Target, an ATPase from Paludibacter propionicigenes (possibly one domain; its residues carry no prefix): MQTINRSTVSIETFKRVINQICPDFLITDENKEILNELYRYINNTSKVLDCSKGIWFWGSIGTGKSTLMKILAEAQRAADKDRGFKCVNCSELATKYAAYGFEAMNESTFNEGEKPHPVERGFDEVGREPIPAKYFGNDLNVMQYIFGMRYELRNTVKTHVTTNVRKESIPILYGDYINDRLYETFNFIEIKGESKRGATK

Starting antibody Fv (heavy chain H: and light chain L:, each numbered sequentially): VH: QVQLVQSGAEVKKPGSSVKVSCKASGGNLNDFSFSWVRQAPGQGLEWMGRIIPVRDTANYAQKFQGRVTITADKSTSTAYMELSSLRSEDTAVYYCARQPLPGVLLPPDSQNPVWGQGTAVTVSS VL: DIQMTQSPSSLSASVGDRVTITCRASQSVDTALSWYQQKPGKAPKLLIYAADILQSGVPSRFSGSGSGTDFTLTITSLQPEDFATYYCQQYKYFPFTFGQGTKVEIK

This is the structural model for those sequences.
């Protein structure tokens, strides 16, 4: 019976997952280091990232942050199907709240099916959602609520994020309480992207 | 290229205080810790303390507890170390250093630890 | 406080030599150990962190090993620019103490 080793992924499988998700994924010097640390993170051997925390990906549009989160989710699933996690677009969450209220949002964000406990989740494009989302006169800052709840669960379940919002804007969008607790809840990976050769100016 | 630029050399009387500044060129202080390390003439490196600006949390070596205060000003991207009740044995070069917090992975031009040039402090009567 | 003891305190070596410096912690620091190089009048430069991870831009002739209490810095082929003082530092528990240093001199 496999135990700890079933929860790991080989480098060959990790590369296969990358190719499956993004066949045209361009390996650069910057994202090679990110991918190496993600591989170590998935296998619980990273010395840079805290393997007990989820990952917050900062990057402008086009830096591949959402692709990296999908790679993380699928590589974890390849290691053990119960380690995979769903990724949810934050604008779609806000739309679900606007259409169906709180009940539909809860099912999409915390639990998987009828499970009695919350599960690991990725929240894609934080900051692109309507703030607030509106449901029959009931306004909600959807991601502020989710961050507050998942902070309380930080020792039992991981939360992953992608965003292109500037770090200085987080307290404006989500308040000081959430902002002050981000570094306790998440690892951070900042993705600058490589300049095109001769493209600047 | 991030640089840490420290304030200039100081000559102080015993019993006085010194406050050394360390200005970071660009960047978000929230991703980093700032450490202060001193080196007396002909001696090794001695860790004094550090601050994590995002948490406004400072930790000090017991030897300096009560005499050292380490602070940061996010609006000016500057860390400070103040040492009070100066003695002749506090004569040293004082370095600030910046490094990413655990769990923070930054682009290559921001990832490396950066040290200031050092500030010579001479305590003499 | 965790005492960090380096050996040797100094050594003389020639260009091309293999140099080994050890660092012993008074209690386990797991892999939370860095190695620094310092030249006279200059700030320290990080070589190795997490016991065995080479800092970006540091030549591959430098390597680190160890965990727990016993750590080693190795320079496999000493170059003229490597004559300096080397420090280990643990960063597991406050205060983040340095070793006393090892001076590597030209023979």
């Amino acid at each position: 019976m496999q135990t700890i080793n079933r929860s790991t992924v080989s480098i060959e499988t990790f590369k296969r997952v990358i190719n499956q998700i993004c066949p045209d994924f361009l390996i650069t010097d910057e994202n090679k280091e990110i991918l190496n640390e993600l591989y170590r993170y998935i296998n619980n051997t990273s010395k840079v990232l805290d393997c007990s925390k989820g990952i917050w990906f900062w990057g402008s549009i086009g830096t591949g942050k959402s692709t990296l989160m999908k790679i993380l989710a699928e590589a974890q699933r390849a290691a053990d199907k119960d380690r995979g996690f769903k990724c949810v677009n934050c604008s779609e969450l806000a739309t679900k709240y606007a259409a169906y209220g709180f009940e539909a949002m809860n099912e999409s964000t915390f639990n998987e099916g009828e499970k009695p406990h919350p599960v690991e989740r990725g929240f894609d494009e934080v900051g692109r959602e309507p703030i607030p989302a509106k449901y029959f006169g009931n306004d909600l800052n959807v991601m502020q609520y989710i961050f507050g709840m998942r902070y309380e669960l930080r020792n039992t379940v991981k939360t992953h994020v992608t965003t292109n919002v500037r770090k200085e804007s987080i307290p404006i969008l989500y308040g000081d309480y959430i902002n002050d607790r981000l570094y306790e809840t998440f690892n951070f990976i900042e993705i600058k992207g490589e300049s095109k050769r001769g493209a600047t100016k | 290229q991030v640089q840490l630029v420290q304030s200039g050399a100081e000559v102080k009387k015993p019993g006085s205080s010194v406050k050394v500044s360390c200005k970071a060129s660009g960047g978000n202080l929230n991703d980093f810790s700032f450490s202060w390390v001193r080196q007396a003439p002909g001696q090794g490196l001695e860790w004094m303390g550090r601050i994590i600006p995002v948490r406004d949390t400072a930790n000090y070596a017991q030897k300096f507890q009560g005499r050292v205060t380490i602070t940061a000003d996010k609006s000016t991207s500057t860390a400070y170390m103040e040492l009070s009740s100066l003695r002749s044995e506090d004569t040293a070069v004082y370095y600030c250093a910046r490094q990413p917090l655990p769990g923070v992975l930054l682009p290559p031009d921001s990832q490396n630890p950066v040290w200031g040039q050092g500030t010579a402090v001479t305590v003499s009567s | 406080d965790i005492q960090m003891t380096q050996s040797p305190s100094s050594l003389s070596a020639s260009v091309g030599d293999r140099v080994t410096i050890t660092c012993r912690a008074s209690q386990s620091v797991d892999t939370a150990l860095s190695w620094y190089q310092q030249k006279p009048g200059k700030a320290p430069k990080l070589l190795i962190y997490a016991a065995d991870i080479l800092q970006s831009g540091v030549p591959s002739r430098f390597s680190g090993s160890g965990s727990g209490t016993d750590f080693t810095l190795t320079i496999t082929s000493l170059q003229p620019e490597d004559f300096a003082t080397y420090y280990c530092q643990q960063y597991k528990y406050f205060p983040f103490t340095f070793g006393q240093g090892t001076k590597v001199e030209i023979k």

All structures and binding changes here are computed predictions, not laboratory measurements.

## Candidate 1

Problem: H:Asn30 packs against target Tyr183 and hydrogen-bonds to it through the backbone. H:Asp31 bonds to Tyr183 too, and forms a salt bridge with Lys167 near Glu190. What does H:N30L/D31K do?

Solution: It is expected to reduce affinity sharply, and no reliable pose emerges. Lysine facing Lys167 plausibly turns attraction into repulsion, though the leucine may contribute.

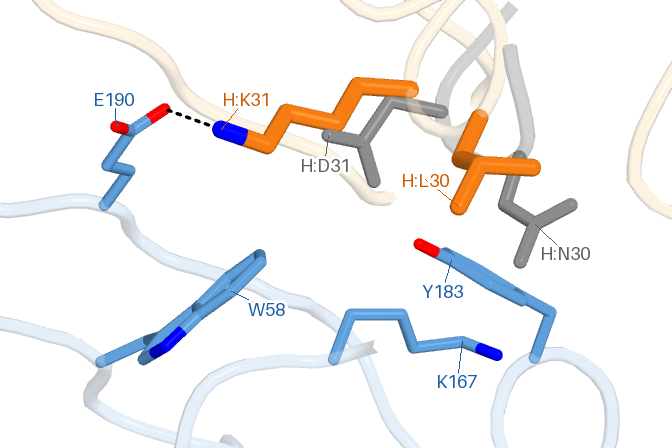
H:N30L/D31K near Lys167, Tyr183 and Glu190, with old side chains gray, new ones orange and target residues blue. Dashes in these pictures mark polar contacts in a single prediction; the text follows the consensus of the predictions, so the two can differ.

## Candidate 2

Problem: In CDR-H3, H:Gly103 makes backbone hydrogen bonds with Val48 and Phe188. H:Leu105 makes them with Phe188 and Glu190 while packing against Ile34, Glu37, Val48 and Ile189. How does H:G103S/L105A fare?

Solution: The pair is expected to hurt badly, leaving the pose uncertain. Alanine probably underfills the largely hydrophobic patch, and serine may crowd the close backbone pairing.

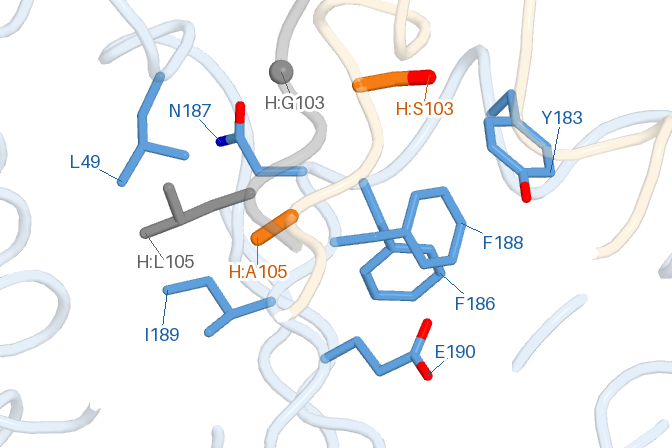
H:G103S/L105A overlaid on the earlier pose, near Phe188, Ile189 and Glu190.

## Candidate 3

Problem: H:Val104 rests on Tyr183 and Phe188, and H:Asp109 pairs with Lys192. L:Asp52 pairs with Lys47, which L:Thr31 grazes. What follows from H:V104A/D109Y with L:T31S/D52S?

Solution: Affinity is expected to fall steeply, and the model cannot place the antibody reliably. Removing two salt-bridging acids and trimming a hydrophobic contact could each matter.

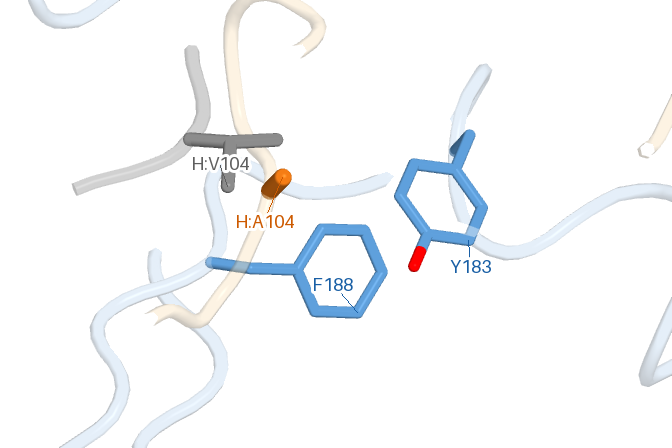
H:V104A overlaid on the earlier pose, beside Tyr183 and Phe188.

## Candidate 4

Problem: H:Arg55 hydrogen-bonds to the Tyr183 backbone but lies near the like-charged Lys53. H:Pro107 lies against Glu190 and Lys192. What is the effect of H:R55Y/P107R?

Solution: It is expected to hurt greatly, with no trustworthy pose. Losing arginine's hydrogen bond or proline's rigidity may outweigh any relief of repulsion.

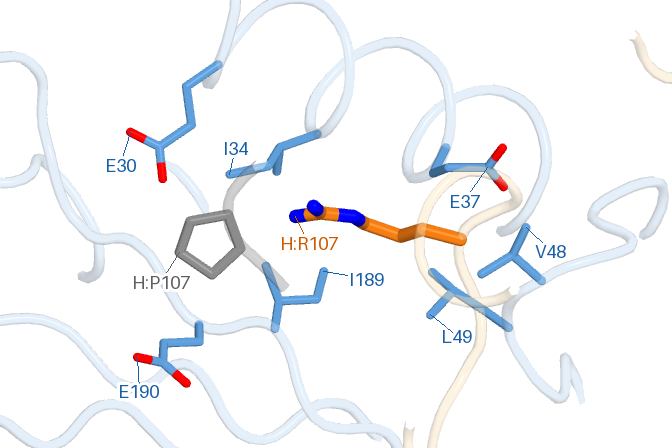
H:P107R overlaid on the earlier pose, near Glu30, Ile34 and Glu190.

## Candidate 5

Problem: H:Pro102 only brushes Val48, and L:Ala51 has no lasting target contact. What happens with H:P102K and L:A51D?

Solution: Together they are expected to enhance affinity, and this becomes the running best. H:Lys102 packs on Leu49, while L:Asp51 stays clear of the target. Packing of H:Leu101 on Tyr183 and H:Val104 on Phe188 fades, as does L:Ala50's backbone bond to Lys47. Lysine's reach toward the loop bearing Asp50 may help, but neither substitution is tested alone.

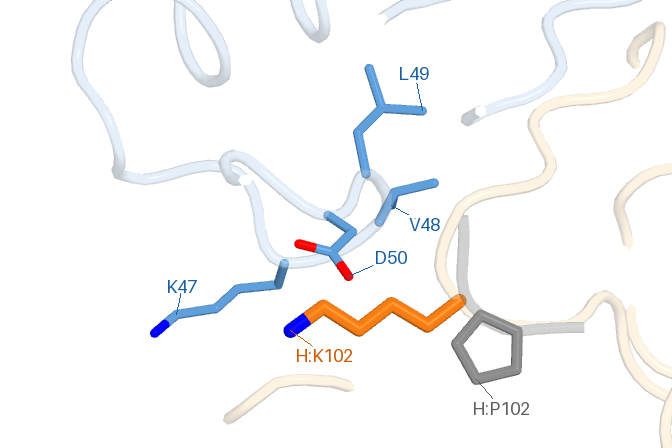
H:P102K beside Lys47, Val48, Leu49 and Asp50.

## Candidate 6

Problem: Neither L:Gln55 nor L:Phe96 steadily touches the target. Does L:Q55N/F96Y matter?

Solution: It is expected to leave affinity about the same and is not kept. L:Thr31 gains a hydrogen bond to Lys47, but both conservative replacements remain out of contact, which may explain the indifference.

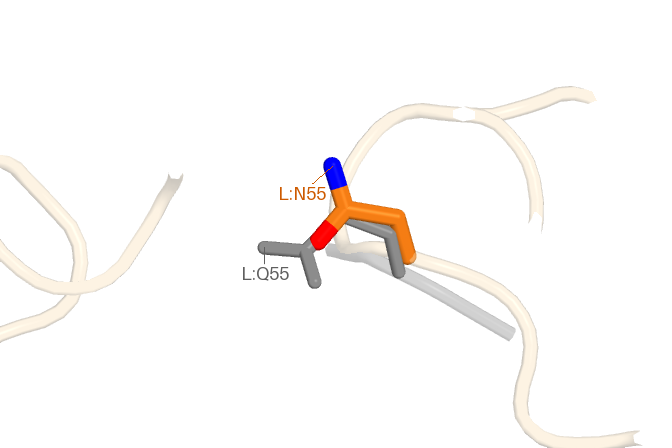
L:Q55N, with no target residue close enough to draw.

## Candidate 7

Problem: H:Asn28 skims Lys167 and Tyr183, and H:Pro108 skims Glu30. H:Asp31 holds Lys167, and H:Leu105 covers its hydrophobic patch. What does H:N28M/D31E/L105G/P108L bring?

Solution: A large loss of affinity is expected, with no dependable pose. Glycine at H:105 is a likely contributor, since it offers no side chain and loosens the backbone.

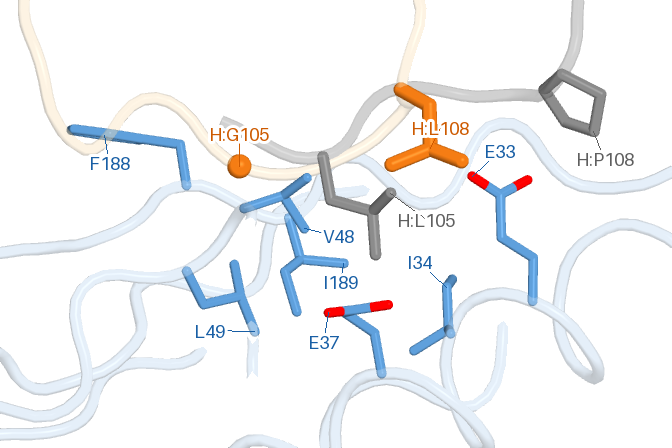
H:L105G/P108L near Ile34, Glu37, Val48 and Ile189.

## Candidate 8

Problem: H:Leu101 grazes Val48, H:Leu105 sits between Ile34 and Ile189, H:Pro107 meets Glu190 and Lys192, and L:Ala50 packs on Lys47. How does H:L101Y/L105Q/P107Y with L:A50Q compare?

Solution: It is expected to hurt severely, and the pose is unresolved. Polar glutamine may suit the hydrophobic patch poorly, and the three other replacements add bulk.

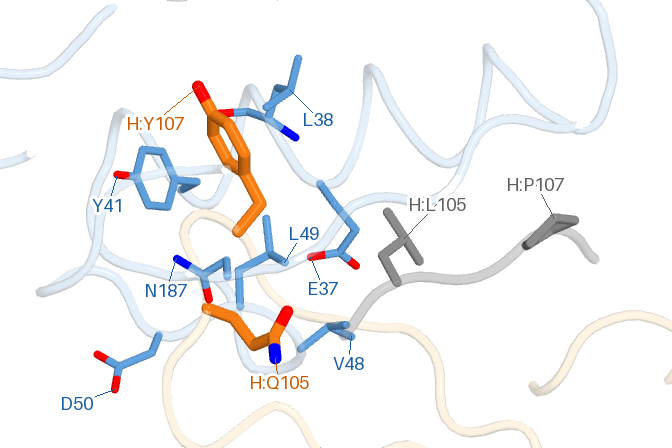
H:L105Q/P107Y overlaid on the earlier pose, near Glu37, Val48 and Leu49.

## Candidate 9

Problem: H:Leu105 contacts Ile34, Glu37, Val48 and Ile189, while H:Pro107 contacts Glu190 and Lys192. What comes of H:L105I/P107F?

Solution: This is expected to reduce affinity. H:Ile105 keeps the backbone bonds but trades Ile34 for Leu49. H:Phe107 packs on Glu30 and Ile34 and bonds to the Glu190 and Lys192 backbones, and L:Ala50 regains its bond to Lys47. These contacts do not explain the loss; leucine and proline may simply shape the loop better.

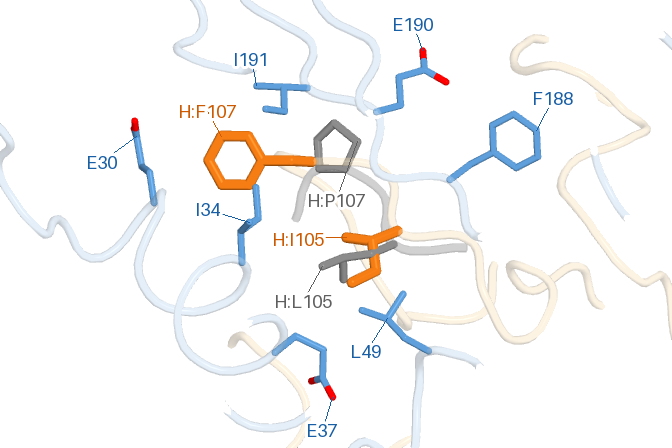
H:L105I/P107F near Glu30, Ile34, Leu49 and Glu190.

## Candidate 10

Problem: H:Gln111 just reaches Val48, while H:Ser33, H:Pro113 and L:Gln55 lack steady target contacts. What results from H:S33A/Q111D/P113Y with L:Q55N?

Solution: The set is expected to help and becomes the running best, on top of H:P102K and L:A51D. None of the new residues steadily touches the target. Lys47 gains a backbone bond from L:Ala50 and a salt bridge from L:Asp52, while H:Asp109 loses its bridge to Lys192. The benefit is probably indirect, perhaps through loop positioning.

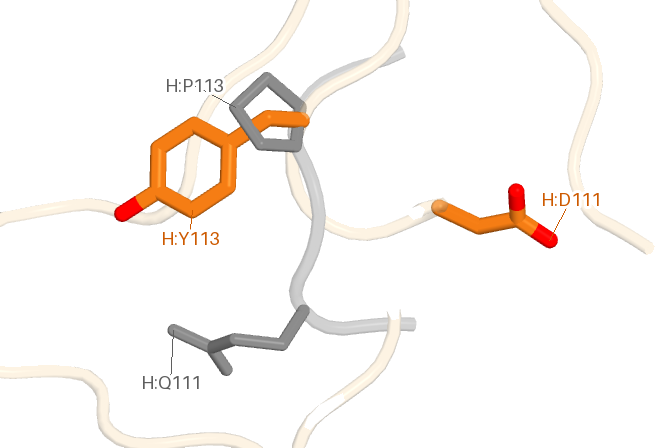
H:Q111D/P113Y with the old binder overlaid on the new pose and no target residue close enough to draw.

## Candidate 11

Problem: H:Asp31 pairs with Lys167 and bonds to Tyr183, and L:Asp52 pairs with Lys47. H:Leu105 occupies its patch, and H:Pro108 brushes Glu33. What about H:D31E/L105F/P108A with L:D52T?

Solution: Affinity is expected to drop sharply. H:Glu31 keeps the salt bridge but loses the hydrogen bond. H:Phe105 retains leucine's contacts and adds Glu33, while H:Ala108 and L:Thr52 fall out of contact. The two lost polar interactions are plausible causes.

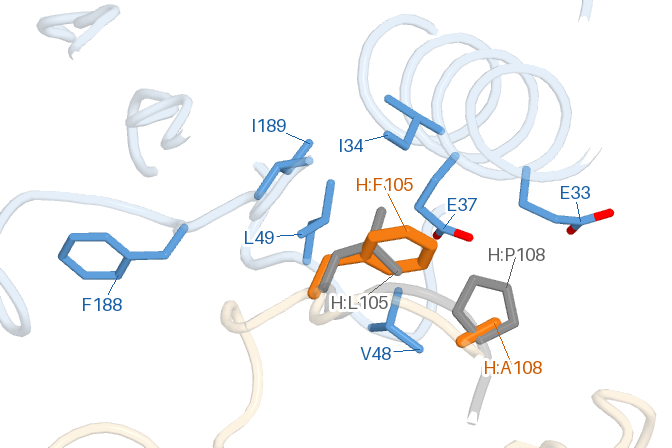
H:L105F/P108A near Glu33, Ile34, Glu37 and Ile189.

## Candidate 12

Problem: H:Lys102 now lightly touches Lys47 through Asp50. H:Leu105 fills its patch, H:Leu106 packs on Glu190, and H:Pro108 grazes Glu33. How does H:K102S/L105M/L106I/P108A perform?

Solution: It is expected to hurt. H:Met105 preserves leucine's contacts and adds Leu49, H:Asp109 regains Lys192, and L:Ile53 packs on Lys47. However, H:Ser102 only skims Val48 and H:Ile106 loosens from Glu190, which may outweigh those gains.

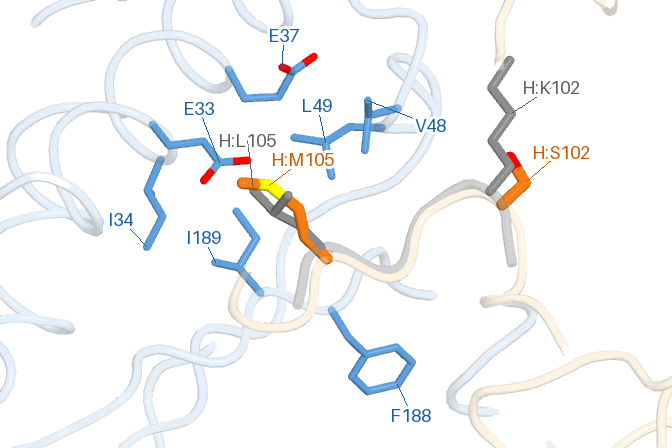
H:K102S/L105M near Ile34, Val48, Leu49 and Ile189.

## Candidate 13

Problem: H:Val54 packs on Tyr183, and H:Lys102 skirts the Lys47 loop. H:Leu105 reaches the helical Ile34 and Glu37, and H:Pro107 rests on Glu190 and Lys192. What does H:V54Q/K102Y/L105R/P107K do?

Solution: The combination is expected to reduce affinity. H:Gln54 bonds to the Asp180 backbone, H:Tyr102 to that of Leu49, and H:Lys107 to Glu190. H:Arg105 keeps its backbone bonds but loses Ile34 and Glu37, suggesting that added hydrogen bonds do not replace well-fitted packing.

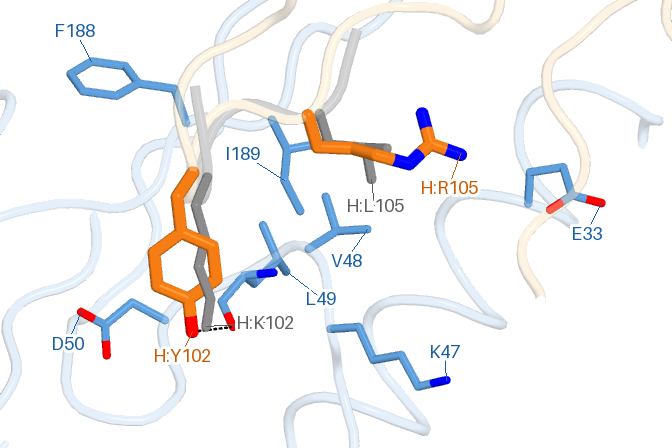
H:K102Y/L105R near Val48, Leu49, Asp50 and Ile189.

## Candidate 14

Problem: H:Lys102 brushes Lys47 through Asp50, and L:Ile53 brushes Lys47 and Val48. What is the effect of H:K102L with L:I53E?

Solution: These substitutions are expected to hurt. H:Leu102 packs only on Val48. L:Glu53 forms a salt bridge with Arg40 but approaches the like-charged Glu37. That repulsion, or the loss of lysine's charge near Asp50, may be responsible.

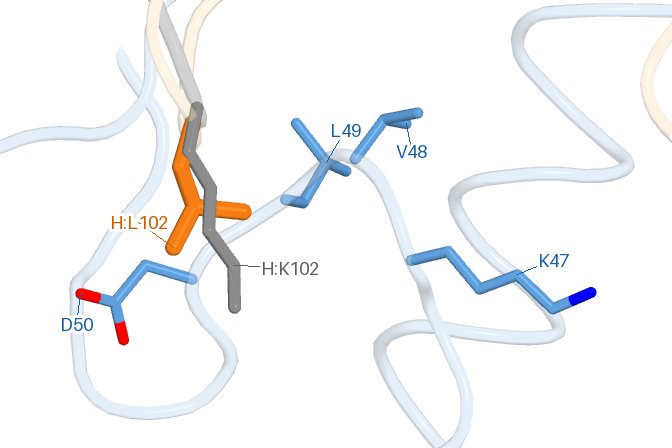
H:K102L beside Lys47, Val48, Leu49 and Asp50.

## Candidate 15

Problem: H:Asp31 engages Lys167 and Tyr183, while framework residue L:Tyr49 makes no steady target contact. What follows from H:D31T with L:Y49H?

Solution: Affinity is expected to fall greatly. H:Thr31 hardly reaches either partner, and H:Val104 shifts from Tyr183 to Phe188. Losing the salt bridge and hydrogen bond is the likelier cause, although L:His49, still out of contact, could act indirectly.

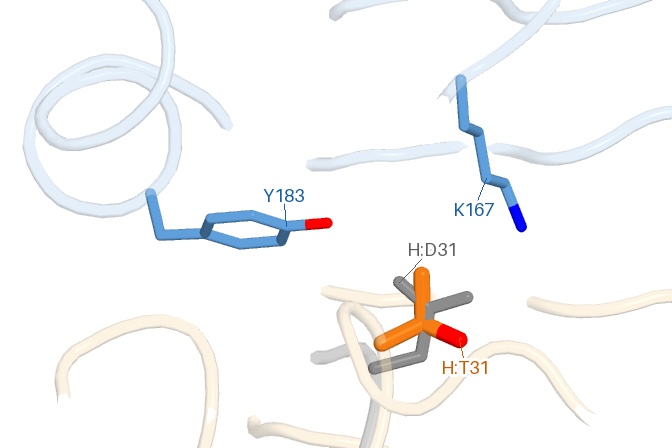
H:D31T beside Lys167 and Tyr183.

## Candidate 16

Problem: H:Leu101 lightly touches Tyr183, and H:Gly103 bonds to the Val48 and Phe188 backbones. How does H:L101Y/G103F fare?

Solution: It is expected to hurt badly, and no credible pose is found. As with serine earlier, a side chain at H:103 may obstruct the backbone pairing, though the tyrosine could share the blame.

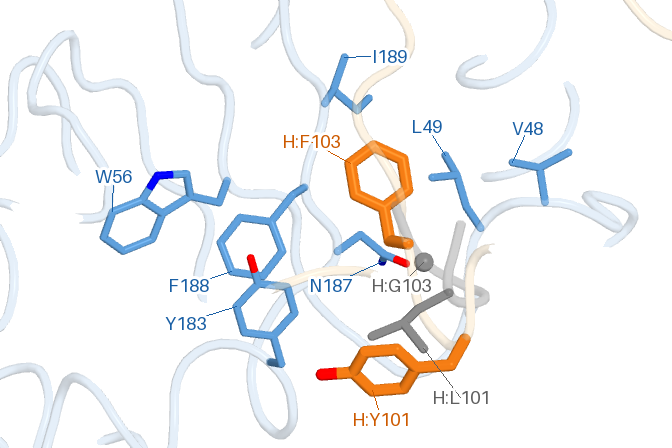
H:L101Y/G103F overlaid on the earlier pose, near Val48, Tyr183 and Phe188.

## What the predictions favor

Candidate 10 is the overall best, carrying H:S33A/P102K/Q111D/P113Y and L:A51D/Q55N. It has a confidently modelled interface and is expected to enhance affinity greatly over the start.

Final design: VH: QVQLVQSGAEVKKPGSSVKVSCKASGGNLNDFAFSWVRQAPGQGLEWMGRIIPVRDTANYAQKFQGRVTITADKSTSTAYMELSSLRSEDTAVYYCARQPLKGVLLPPDSDNYVWGQGTAVTVSS VL: DIQMTQSPSSLSASVGDRVTITCRASQSVDTALSWYQQKPGKAPKLLIYADDILNSGVPSRFSGSGSGTDFTLTITSLQPEDFATYYCQQYKYFPFTFGQGTKVEIK

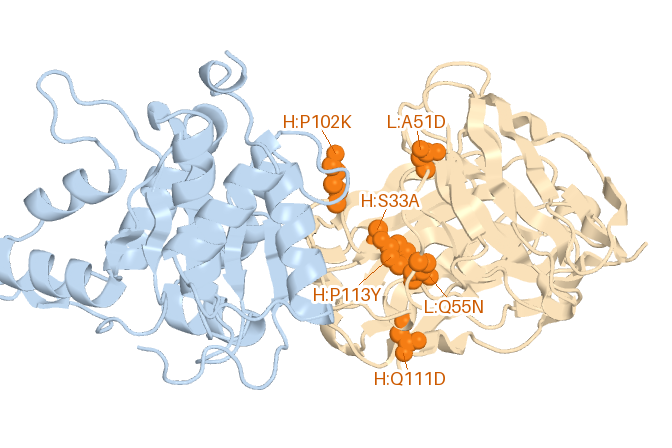
The final complex, with the target pale blue, the binder pale orange and side chains that differ from the start as orange spheres.

The predictions favor a CDR-H3 whose backbone pairs with the target strand at Phe188 and Glu190. That goes with glycine at H:103, leucine at H:105 against Ile34, Glu37, Val48 and Ile189, and proline at H:107. Designs with smaller, larger or polar residues at H:105 all fare worse, even when the backbone bonds survive.

On either side, the predictions favor short acidic side chains: H:Asp31 for Lys167 and Tyr183, and L:Asp52 for Lys47. Compact hydrophobic residues at H:54 and H:104 cover Tyr183, and lysine appears preferable at H:102. Because substitutions always come in groups, each preference is an inference. On that basis, avoid adding a side chain at H:103, replacing H:Leu105 or H:Pro107, altering either aspartate, or trading these interactions for extra contacts elsewhere.